User: The target is the TfoX N-terminal domain-containing protein from Hyphomicrobiales.

Target sequence: MDADGIREVFAEIMPVRVRRMFGGHGIYDGETMFALEAGGEIYLKVDTQTESHFVAVGAAPFTYSRNGEPFAMSYWRLPDEAFDDGEALRAWTALALAAARRVVRPVRRRASPVRARLP

Starting nanobody, numbered sequentially along the chain: QVQLVESGGGVVQPGRSLRLSCAASGFTLGLWNMGWYRQAPGKQRELVASIGGFGGSTYYADSVKGRFTISRDNSKNTMYLQMNSLKPEDTAVYYCAKPDFIFDPDSADVWGQGTQVTVSS

Predicted complex (target, then binder):
């Protein structure tokens, strides 16, 4: 999925900033990364306060390989209902934004797994 | 209220064993990557062992591989670190944590208060 396709997914509810990254795209509200795109799928930021919503619909996290070992990320698949229902998209995106805004990070290091692996 | 509470630390002689526990409340431990970290006096905090969310893989630092075993009991929402064949260099404060990036000790968004392990010769 390219940057224009990503912006179109969210167009009904909000403008997003899209930054190309190794393996996909980061999706931002201003400076806050709340989602990522990889392999044509969109994954939303999840934390301990929002996990139950995603579990209830059977969503699973994006995983990556590090030294041949699979690791889950704190970004879980956007449920299919959100692509056909703007109200659903708005609700799921609100959870992602809340989780992303609760993240406390060292200066200039965002929750961007592609950036974290670059020198 | 998200919380991690470590227990099981103490003072032991070299060659002995300890089992650390990390009880989680306010979230489901098995959904997340979890790690045991340690910090010796004057040293940087380091990852000792980790266990992946969703039945993911385990990882061990080279210095503890073969001696330490990470595990969890989802029914008790608790993670464990079995530490066998303890050495004086294992002396540290041990922390359990929920990191965002498993290999970046500054990325954790939930930390326990730590439990002291002292291996004295």
């Amino acid at each position: 999925m390219d940057a224009d396709g990503i912006r179109e997914v969210f167009a009904e509810i909000m403008p997003v900033r899209v930054r190309r990254m190794f393996g996909g795209h980061g999706i931002y509200d201003g400076e806050t990364m709340f989602a990522l795109e990889a392999g044509g799928e969109i994954y939303l930021k999840v934390d301990t306060q929002t996990e139950s919503h995603f579990v209830a619909v059977g969503a699973a996290p994006f995983t990556y390989s590090r030294n041949g070992e699979p690791f889950a990320m704190s970004y879980w698949r956007l449920p299919d209902e959100a692509f056909d229902d703007g109200e659903a998209l708005r609700a799921w995106t609100a959870l992602a934004l809340a989780a992303a805004r609760r993240v406390v990070r060292p200066v200039r290091r965002r929750a961007s797994p592609v950036r974290a692996r670059l020198p | 209220q998200v919380q991690l509470v470590e227990s099981g630390g103490g003072v032991v002689q070299p060659g002995r064993s300890l089992r650390l526990s990390c009880a989680a409340s306010g979230f489901t431990l098995g959904l997340w990557n979890m790690g045991w970290y340690r910090q010796a006096p004057g040293k940087q905090r380091e990852l000792v062992a980790s266990i992946g969310g969703f039945g993911g893989s385990t990882y061990y630092a080279d210095s503890v591989k073969g001696r330490f075993t990470i595990s969890r009991d989802n029914s008790k929402n608790t993670m464990y670190l079995q530490m066998n064949s303890l050495k004086p260099e294992d002396t540290a404060v041990y922390y359990c944590a929920k990191p965002d990036f498993i290999f970046d000790p500054d990325s954790a968004d939930v930390w326990g208060q730590g439990t002291q392990v002292t291996v004295s010769s």

Reply: All structures and binding outcomes here are predictions, with no experimental measurements behind them.

User: The binder's N33, in CDR1, hydrogen-bonds to the backbone of target A72. Predict the consequence of N33Y for target engagement.

Reply: Probably weaker engagement, so the starting design remains the running best. The variant has no reliable bound pose. Tyrosine is much larger than asparagine and likely cannot offer the same short-range hydrogen bond.

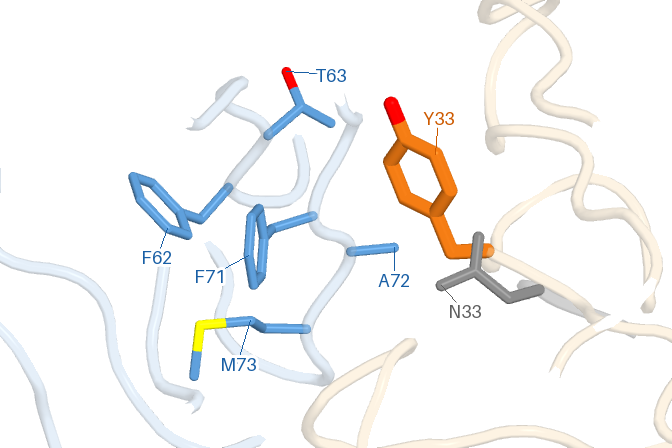
N33Y near target F71, A72 and M73, with the old side chain gray, the new one orange and target residues blue. Dashes in these pictures mark polar contacts in a single prediction; the text counts only contacts that most of the models share.

User: The binder's G55, in CDR2, has no consistent contact with the target. Tell me if G55S compromises binding.

Reply: It doesn't; it is predicted to strengthen it, and G55S is carried forward. The serine hydrogen-bonds to the backbone of target P70. The pose shifts, and binder S57 also bonds to that backbone and rests against the proline. Small hydroxyl side chains suit exposed backbone, so these contacts may secure CDR2 along the target strand.

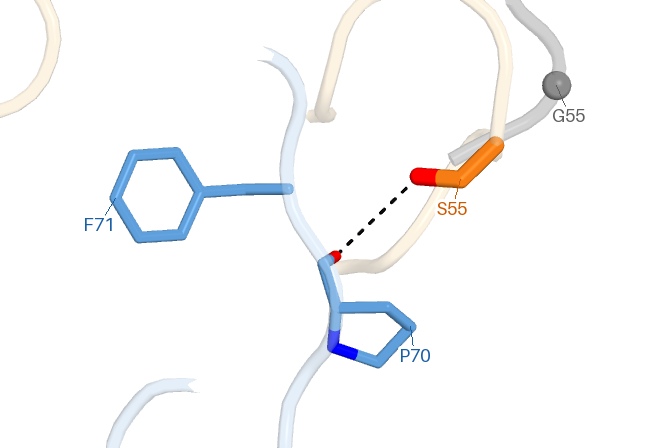
G55S beside target P70 and F71.

User: In the running best, the CDR3 residue F103 has no stable target partner. Suppose someone swapped in F103E. Would that be an upgrade for binding?

Reply: Yes, a predicted upgrade, and F103E joins the running best. The glutamate only grazes target R66, while binder Y59 gains a hydrogen bond to that arginine. A negative side chain plausibly suits this positive neighbor better than an unengaged aromatic ring does.

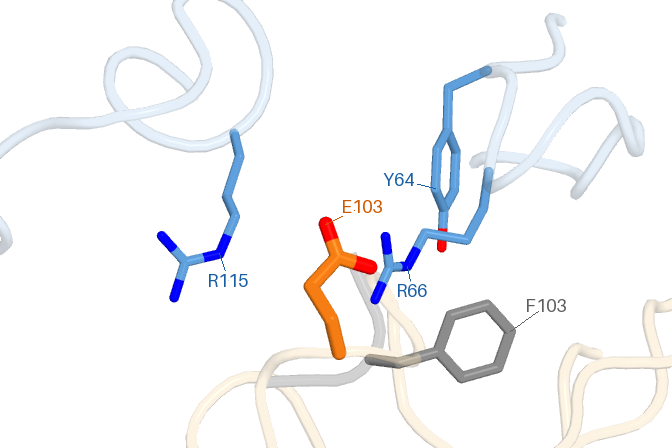
F103E near target Y64, R66 and R115, with the old binder overlaid on the new pose.

User: The binder's F54, in CDR2, lies against target P61 and W76. True or false: the F54G variant would outperform the running best in binding the target.

Reply: False, it is expected to underperform, so F54 stays. Glycine makes no lasting contact there. Proline and tryptophan rings offer good surfaces for an aromatic partner, and removing the phenylalanine likely leaves that patch uncovered.

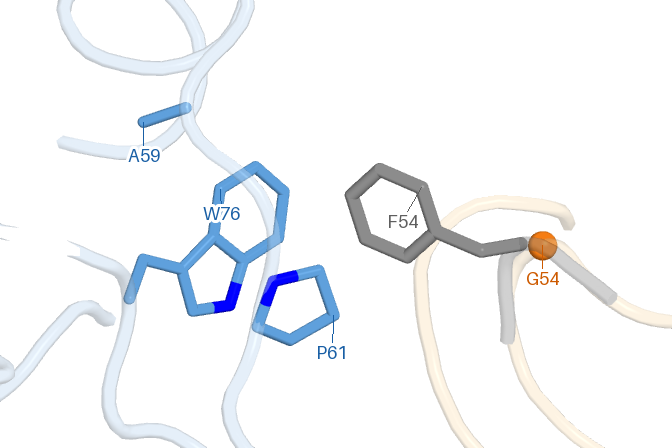
F54G beside target A59, P61 and W76.

User: G52, also in CDR2, just brushes target F71. What happens to binding of the target when the binder carries G52D?

Reply: Predicted binding deteriorates sharply, and G52 is kept. No dependable pose emerges, so the cause is uncertain. There may be too little room for an aspartate, whose charge would also be costly to bury.

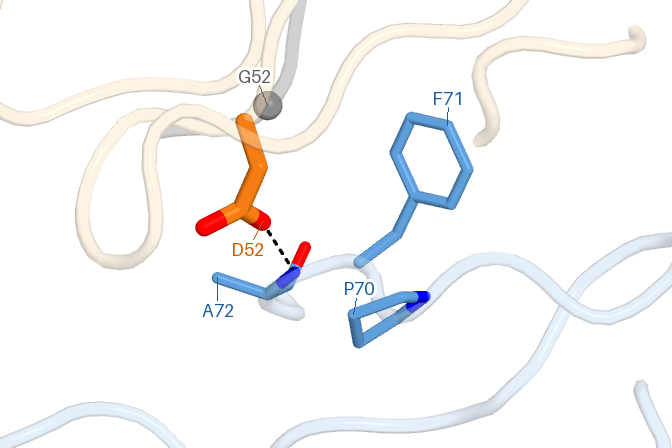
G52D near target P70, F71 and A72.

User: The binder's W32, in CDR1, nestles among target V46, D47, T48, S74 and W76 and hydrogen-bonds to E51. I need a binder at least as good as the running best. Does the W32K variant clear that bar?

Reply: No, it falls far short in the predictions and is dropped. The variant cannot be placed on the target with confidence. A flexible, charged lysine is probably a poor replacement for a broad, flat ring that meets several residues at once.

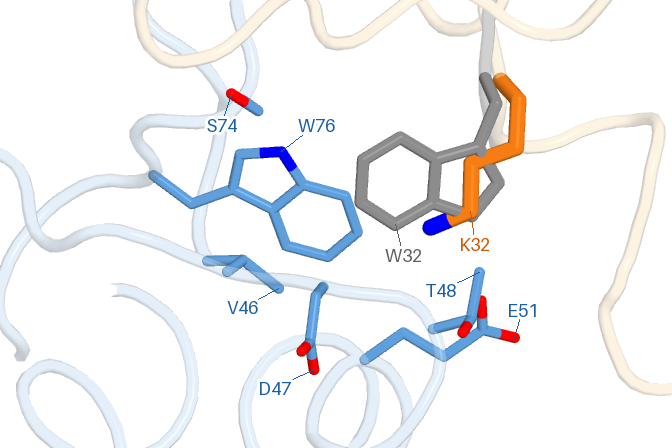
W32K overlaid on the earlier design's pose, among target V46, T48, E51 and W76.

User: The binder's D100, in CDR3, forms a salt bridge with target K45 and a hydrogen bond with S74. Predict the consequence of D100E for target engagement.

Reply: Much stronger engagement is expected, making this variant the running best. E100 loses the salt bridge but hydrogen-bonds to both the side chain and the backbone of target S74. The extra methylene likely gives the carboxylate the reach for both. Well-placed hydrogen bonds can be worth more than a salt bridge.

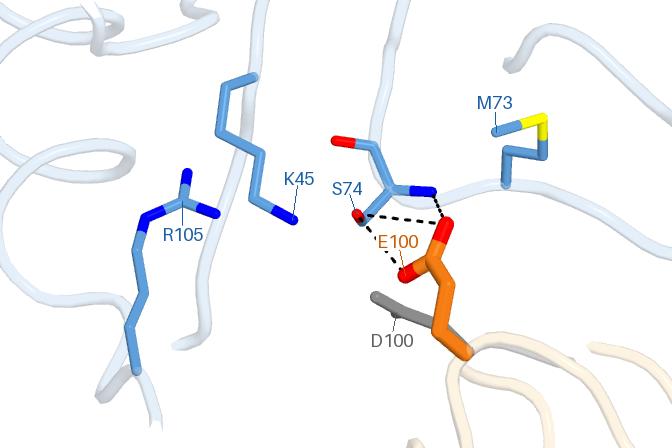
D100E near target K45, M73 and S74.

User: The binder's S55 hydrogen-bonds to the backbone of target P70. Tell me if S55V compromises binding.

Reply: No, modelled binding is intact, at about the same level, and S55 stays. Valine cannot form that side-chain bond and only skims P70. The serine's own bond therefore seems insufficient to explain its advantage over glycine. Either side chain may help by making the loop less flexible.

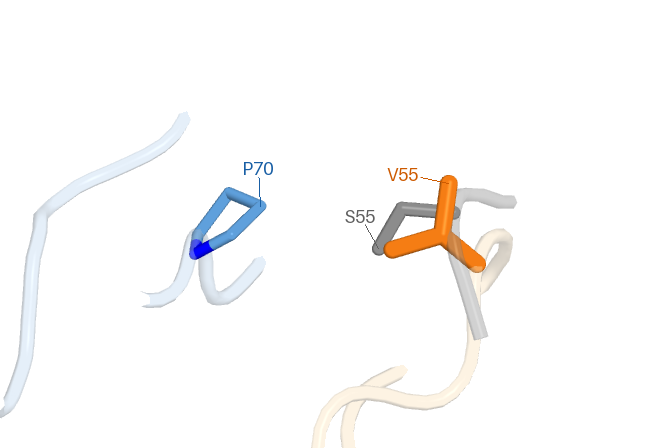
S55V beside target P70.

User: T28, in CDR1, hydrogen-bonds to target E51 through both its backbone and its side chain. Suppose someone swapped in T28N. Would that be an upgrade?

Reply: No, the prediction is more of a wash, and T28 is retained. Asparagine makes the same bonds to E51. Its amide apparently serves as well as the threonine hydroxyl as a donor to the carboxylate.

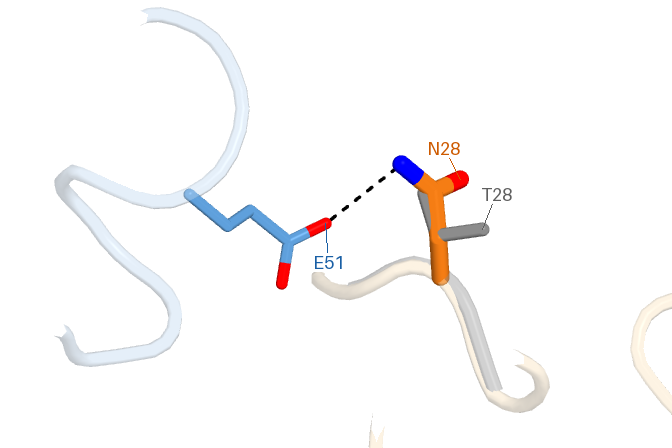
T28N beside target E51.

User: The binder's N33 still bonds to the backbone of target A72. True or false: the N33L variant would outperform the running best.

Reply: False, it is predicted to underperform by a wide margin, so N33 stays. No trustworthy complex emerges. Leucine is close to asparagine in shape but has no polar group on its side chain. Together with the tyrosine result, this suggests that a precisely placed hydrogen bond matters here, beyond size alone.

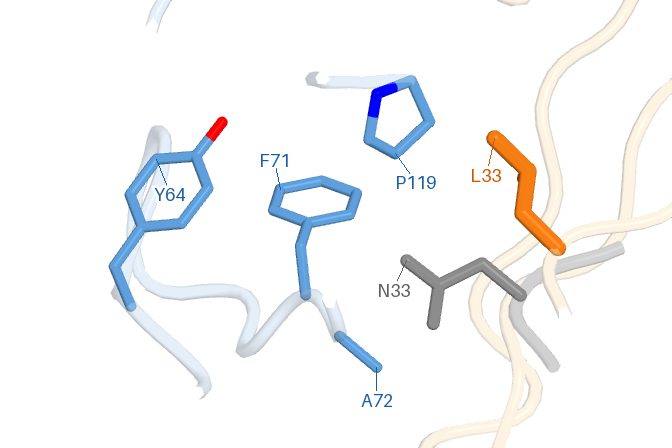
N33L near target Y64, F71 and A72.

User: The binder's G53, in CDR2, makes only glancing contact with target A72. What happens to binding when it carries G53F?

Reply: Binding is expected to deteriorate greatly, and G53 remains. The variant's placement is too uncertain to assign contacts. A phenyl ring may crowd the target strand, or the loop may need a backbone shape that glycine adopts most easily.

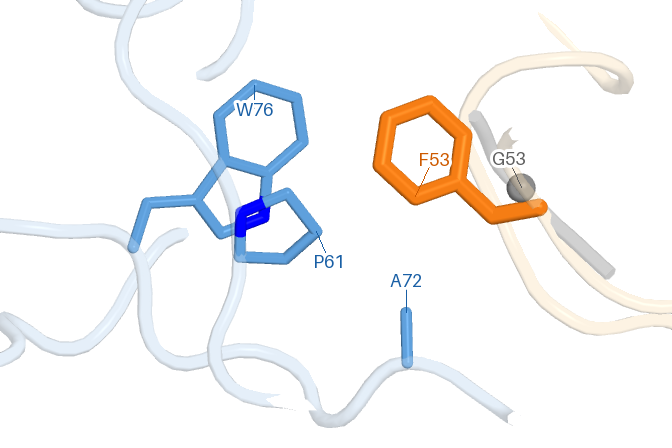
G53F near target P61, A72 and W76.

User: I102, in CDR3, presses against target R66 and F71, and its backbone hydrogen-bonds to target Y64. I need to at least match the running best. Does I102N clear that bar?

Reply: No, its computed binding falls far short, and I102 is kept. There is no convincing pose to inspect. Asparagine could in principle keep the backbone bond, so the likelier problem is lost hydrophobic packing against the F71 ring and the aliphatic part of R66.

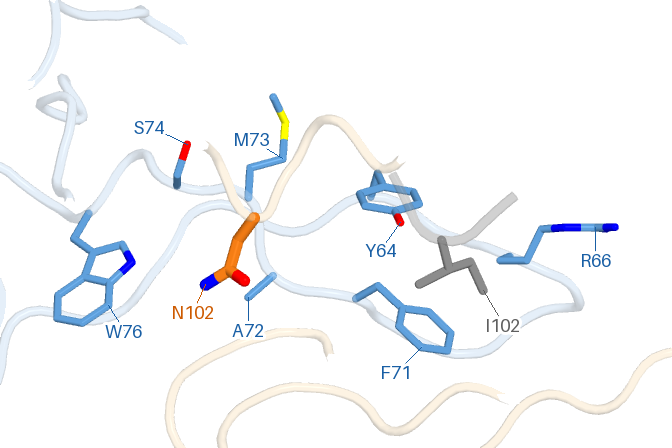
I102N overlaid on the earlier design's pose, near target Y64, R66 and F71.

User: Back to the binder's W32, which contacts target V46, D47, T48, S74 and W76 and bonds to E51. Predict the consequence of W32F for engagement.

Reply: Far weaker engagement is predicted, so W32 stays. The phenylalanine rests only against E51, losing the hydrogen bond and the wider packing. Binder E100 gains a salt bridge with target K45 and contact with M73, but these do not make up the loss. Aromatic character alone seems inadequate without tryptophan's larger ring and NH donor.

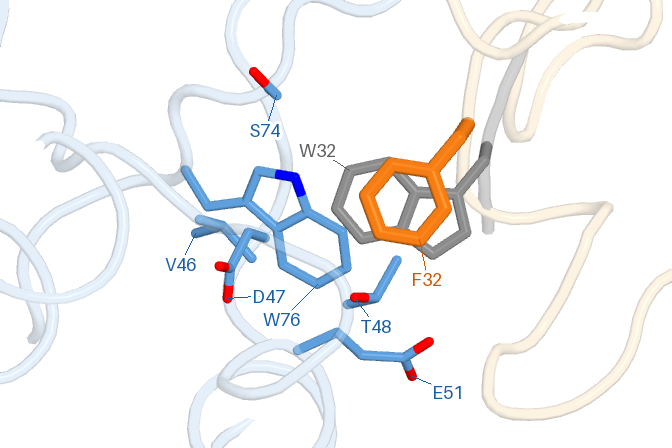
W32F among target V46, T48, E51 and W76.

User: The binder's G26, in CDR1, lightly touches target T48. Tell me if G26A compromises binding.

Reply: No, predicted binding is essentially unchanged, and the running best keeps G26. Alanine makes no persistent target contact. The position appears to lie at the rim of the interface, where an added methyl matters little.

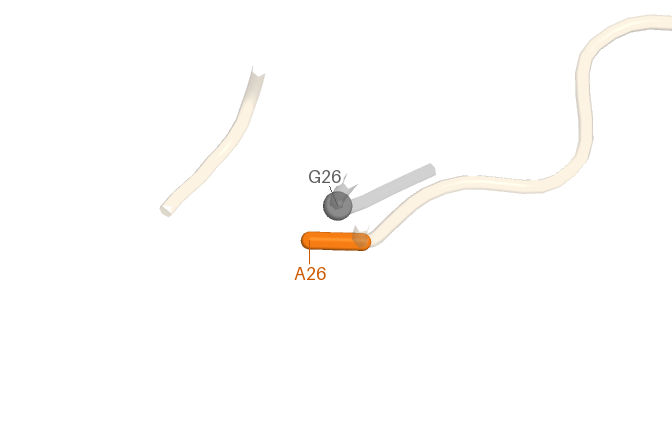
G26A, with no target residue close enough to be drawn.

User: Its neighbor in the binder, F27, sits against target T48. Suppose someone swapped in F27N. Would that be an upgrade for binding?

Reply: No, a large predicted downgrade, and F27 is retained. The variant settles into no clear binding mode. Asparagine removes the nonpolar surface that meets T48, and the ring may also brace CDR1, although the contacts cannot establish that.

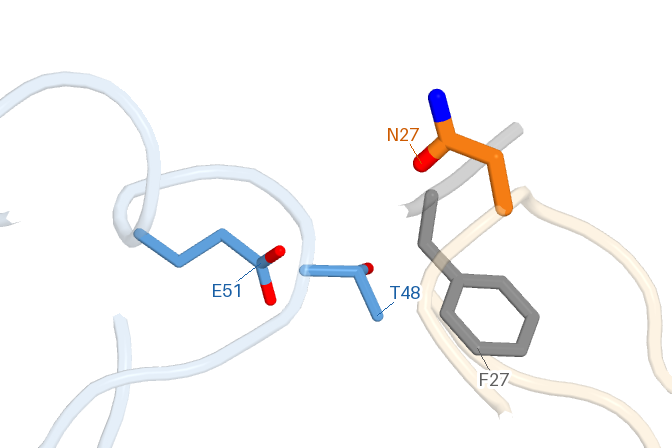
F27N near target T48 and E51.

User: The binder's F101, in CDR3, leans on target Y64 and M73. True or false: the F101L variant would outperform the running best.

Reply: False, the two are expected to tie, so F101 stays. Leucine keeps the contact with Y64 and loses the one with M73. A hydrophobic side chain that reaches Y64 seems to be enough, even without a ring.

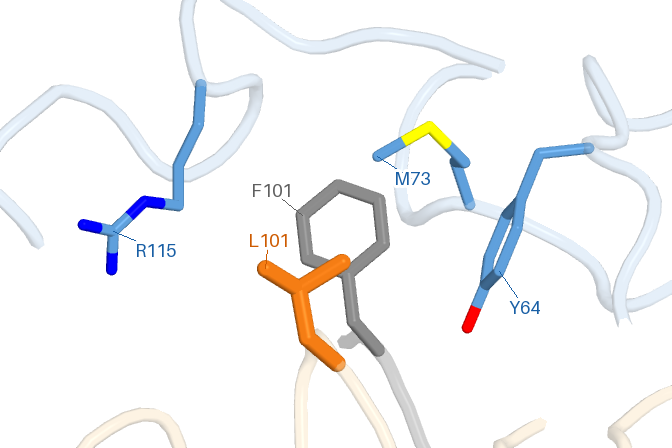
F101L near target Y64, M73 and R115.

User: The binder's W32 spans target V46, D47, T48, S74 and W76 while bonding to E51. What happens to binding with W32V?

Reply: Modelled binding deteriorates severely, and the running best is unchanged. No credible bound arrangement appears. Valine is hydrophobic but short and has no side-chain donor. Like lysine and phenylalanine, it probably cannot reproduce tryptophan's combination of broad packing and a well-aimed hydrogen bond.

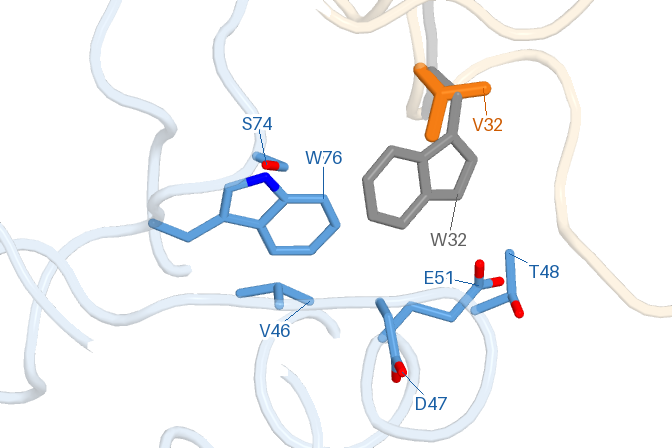
W32V overlaid on the earlier design's pose, among target V46, T48, E51 and W76.

User: Which design comes out best overall?

Reply: The variant carrying G55S, D100E and F103E. It is predicted to bind far better than the start, and its interface is modelled with confidence. In this complex, binder E103 forms a salt bridge with target R66.

Its sequence is: QVQLVESGGGVVQPGRSLRLSCAASGFTLGLWNMGWYRQAPGKQRELVASIGGFSGSTYYADSVKGRFTISRDNSKNTMYLQMNSLKPEDTAVYYCAKPEFIEDPDSADVWGQGTQVTVSS

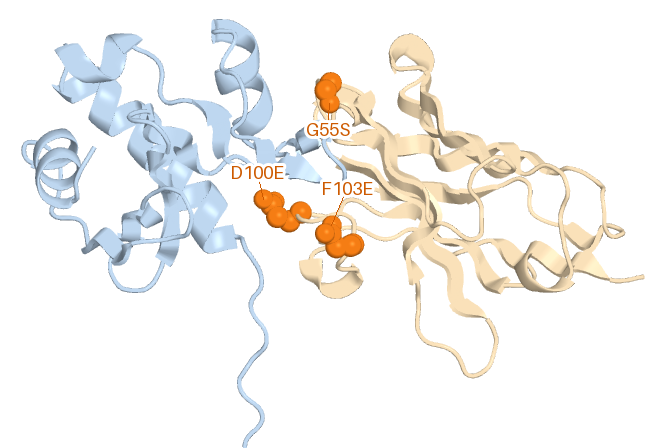
The whole final complex, with the target pale blue, the binder pale orange and the side chains of G55S, D100E and F103E as orange spheres.

User: What does this target want from a binder?

Reply: In CDR1, the predictions favor tryptophan at 32, covering the target patch around V46, T48 and W76 and bonding to E51. They also favor phenylalanine at 27 against target T48 and asparagine at 33 for the backbone of target A72. Either threonine or asparagine at 28 can donate to E51.

In CDR2, they favor glycines at 52 and 53 and an aromatic ring at 54 against target P61 and W76. Serine or valine at 55, beside target P70, is preferred to glycine.

In CDR3, they favor glutamate at 100 to reach target S74, phenylalanine or leucine at 101 against Y64, hydrophobic isoleucine at 102 against R66 and F71, and an acidic side chain at 103 near R66.

The predictions argue against replacing the binder's W32 or N33, putting charge at 52 or bulk at 53, stripping the ring from 54, or trading the nonpolar side chains at 27 and 102 for small polar ones.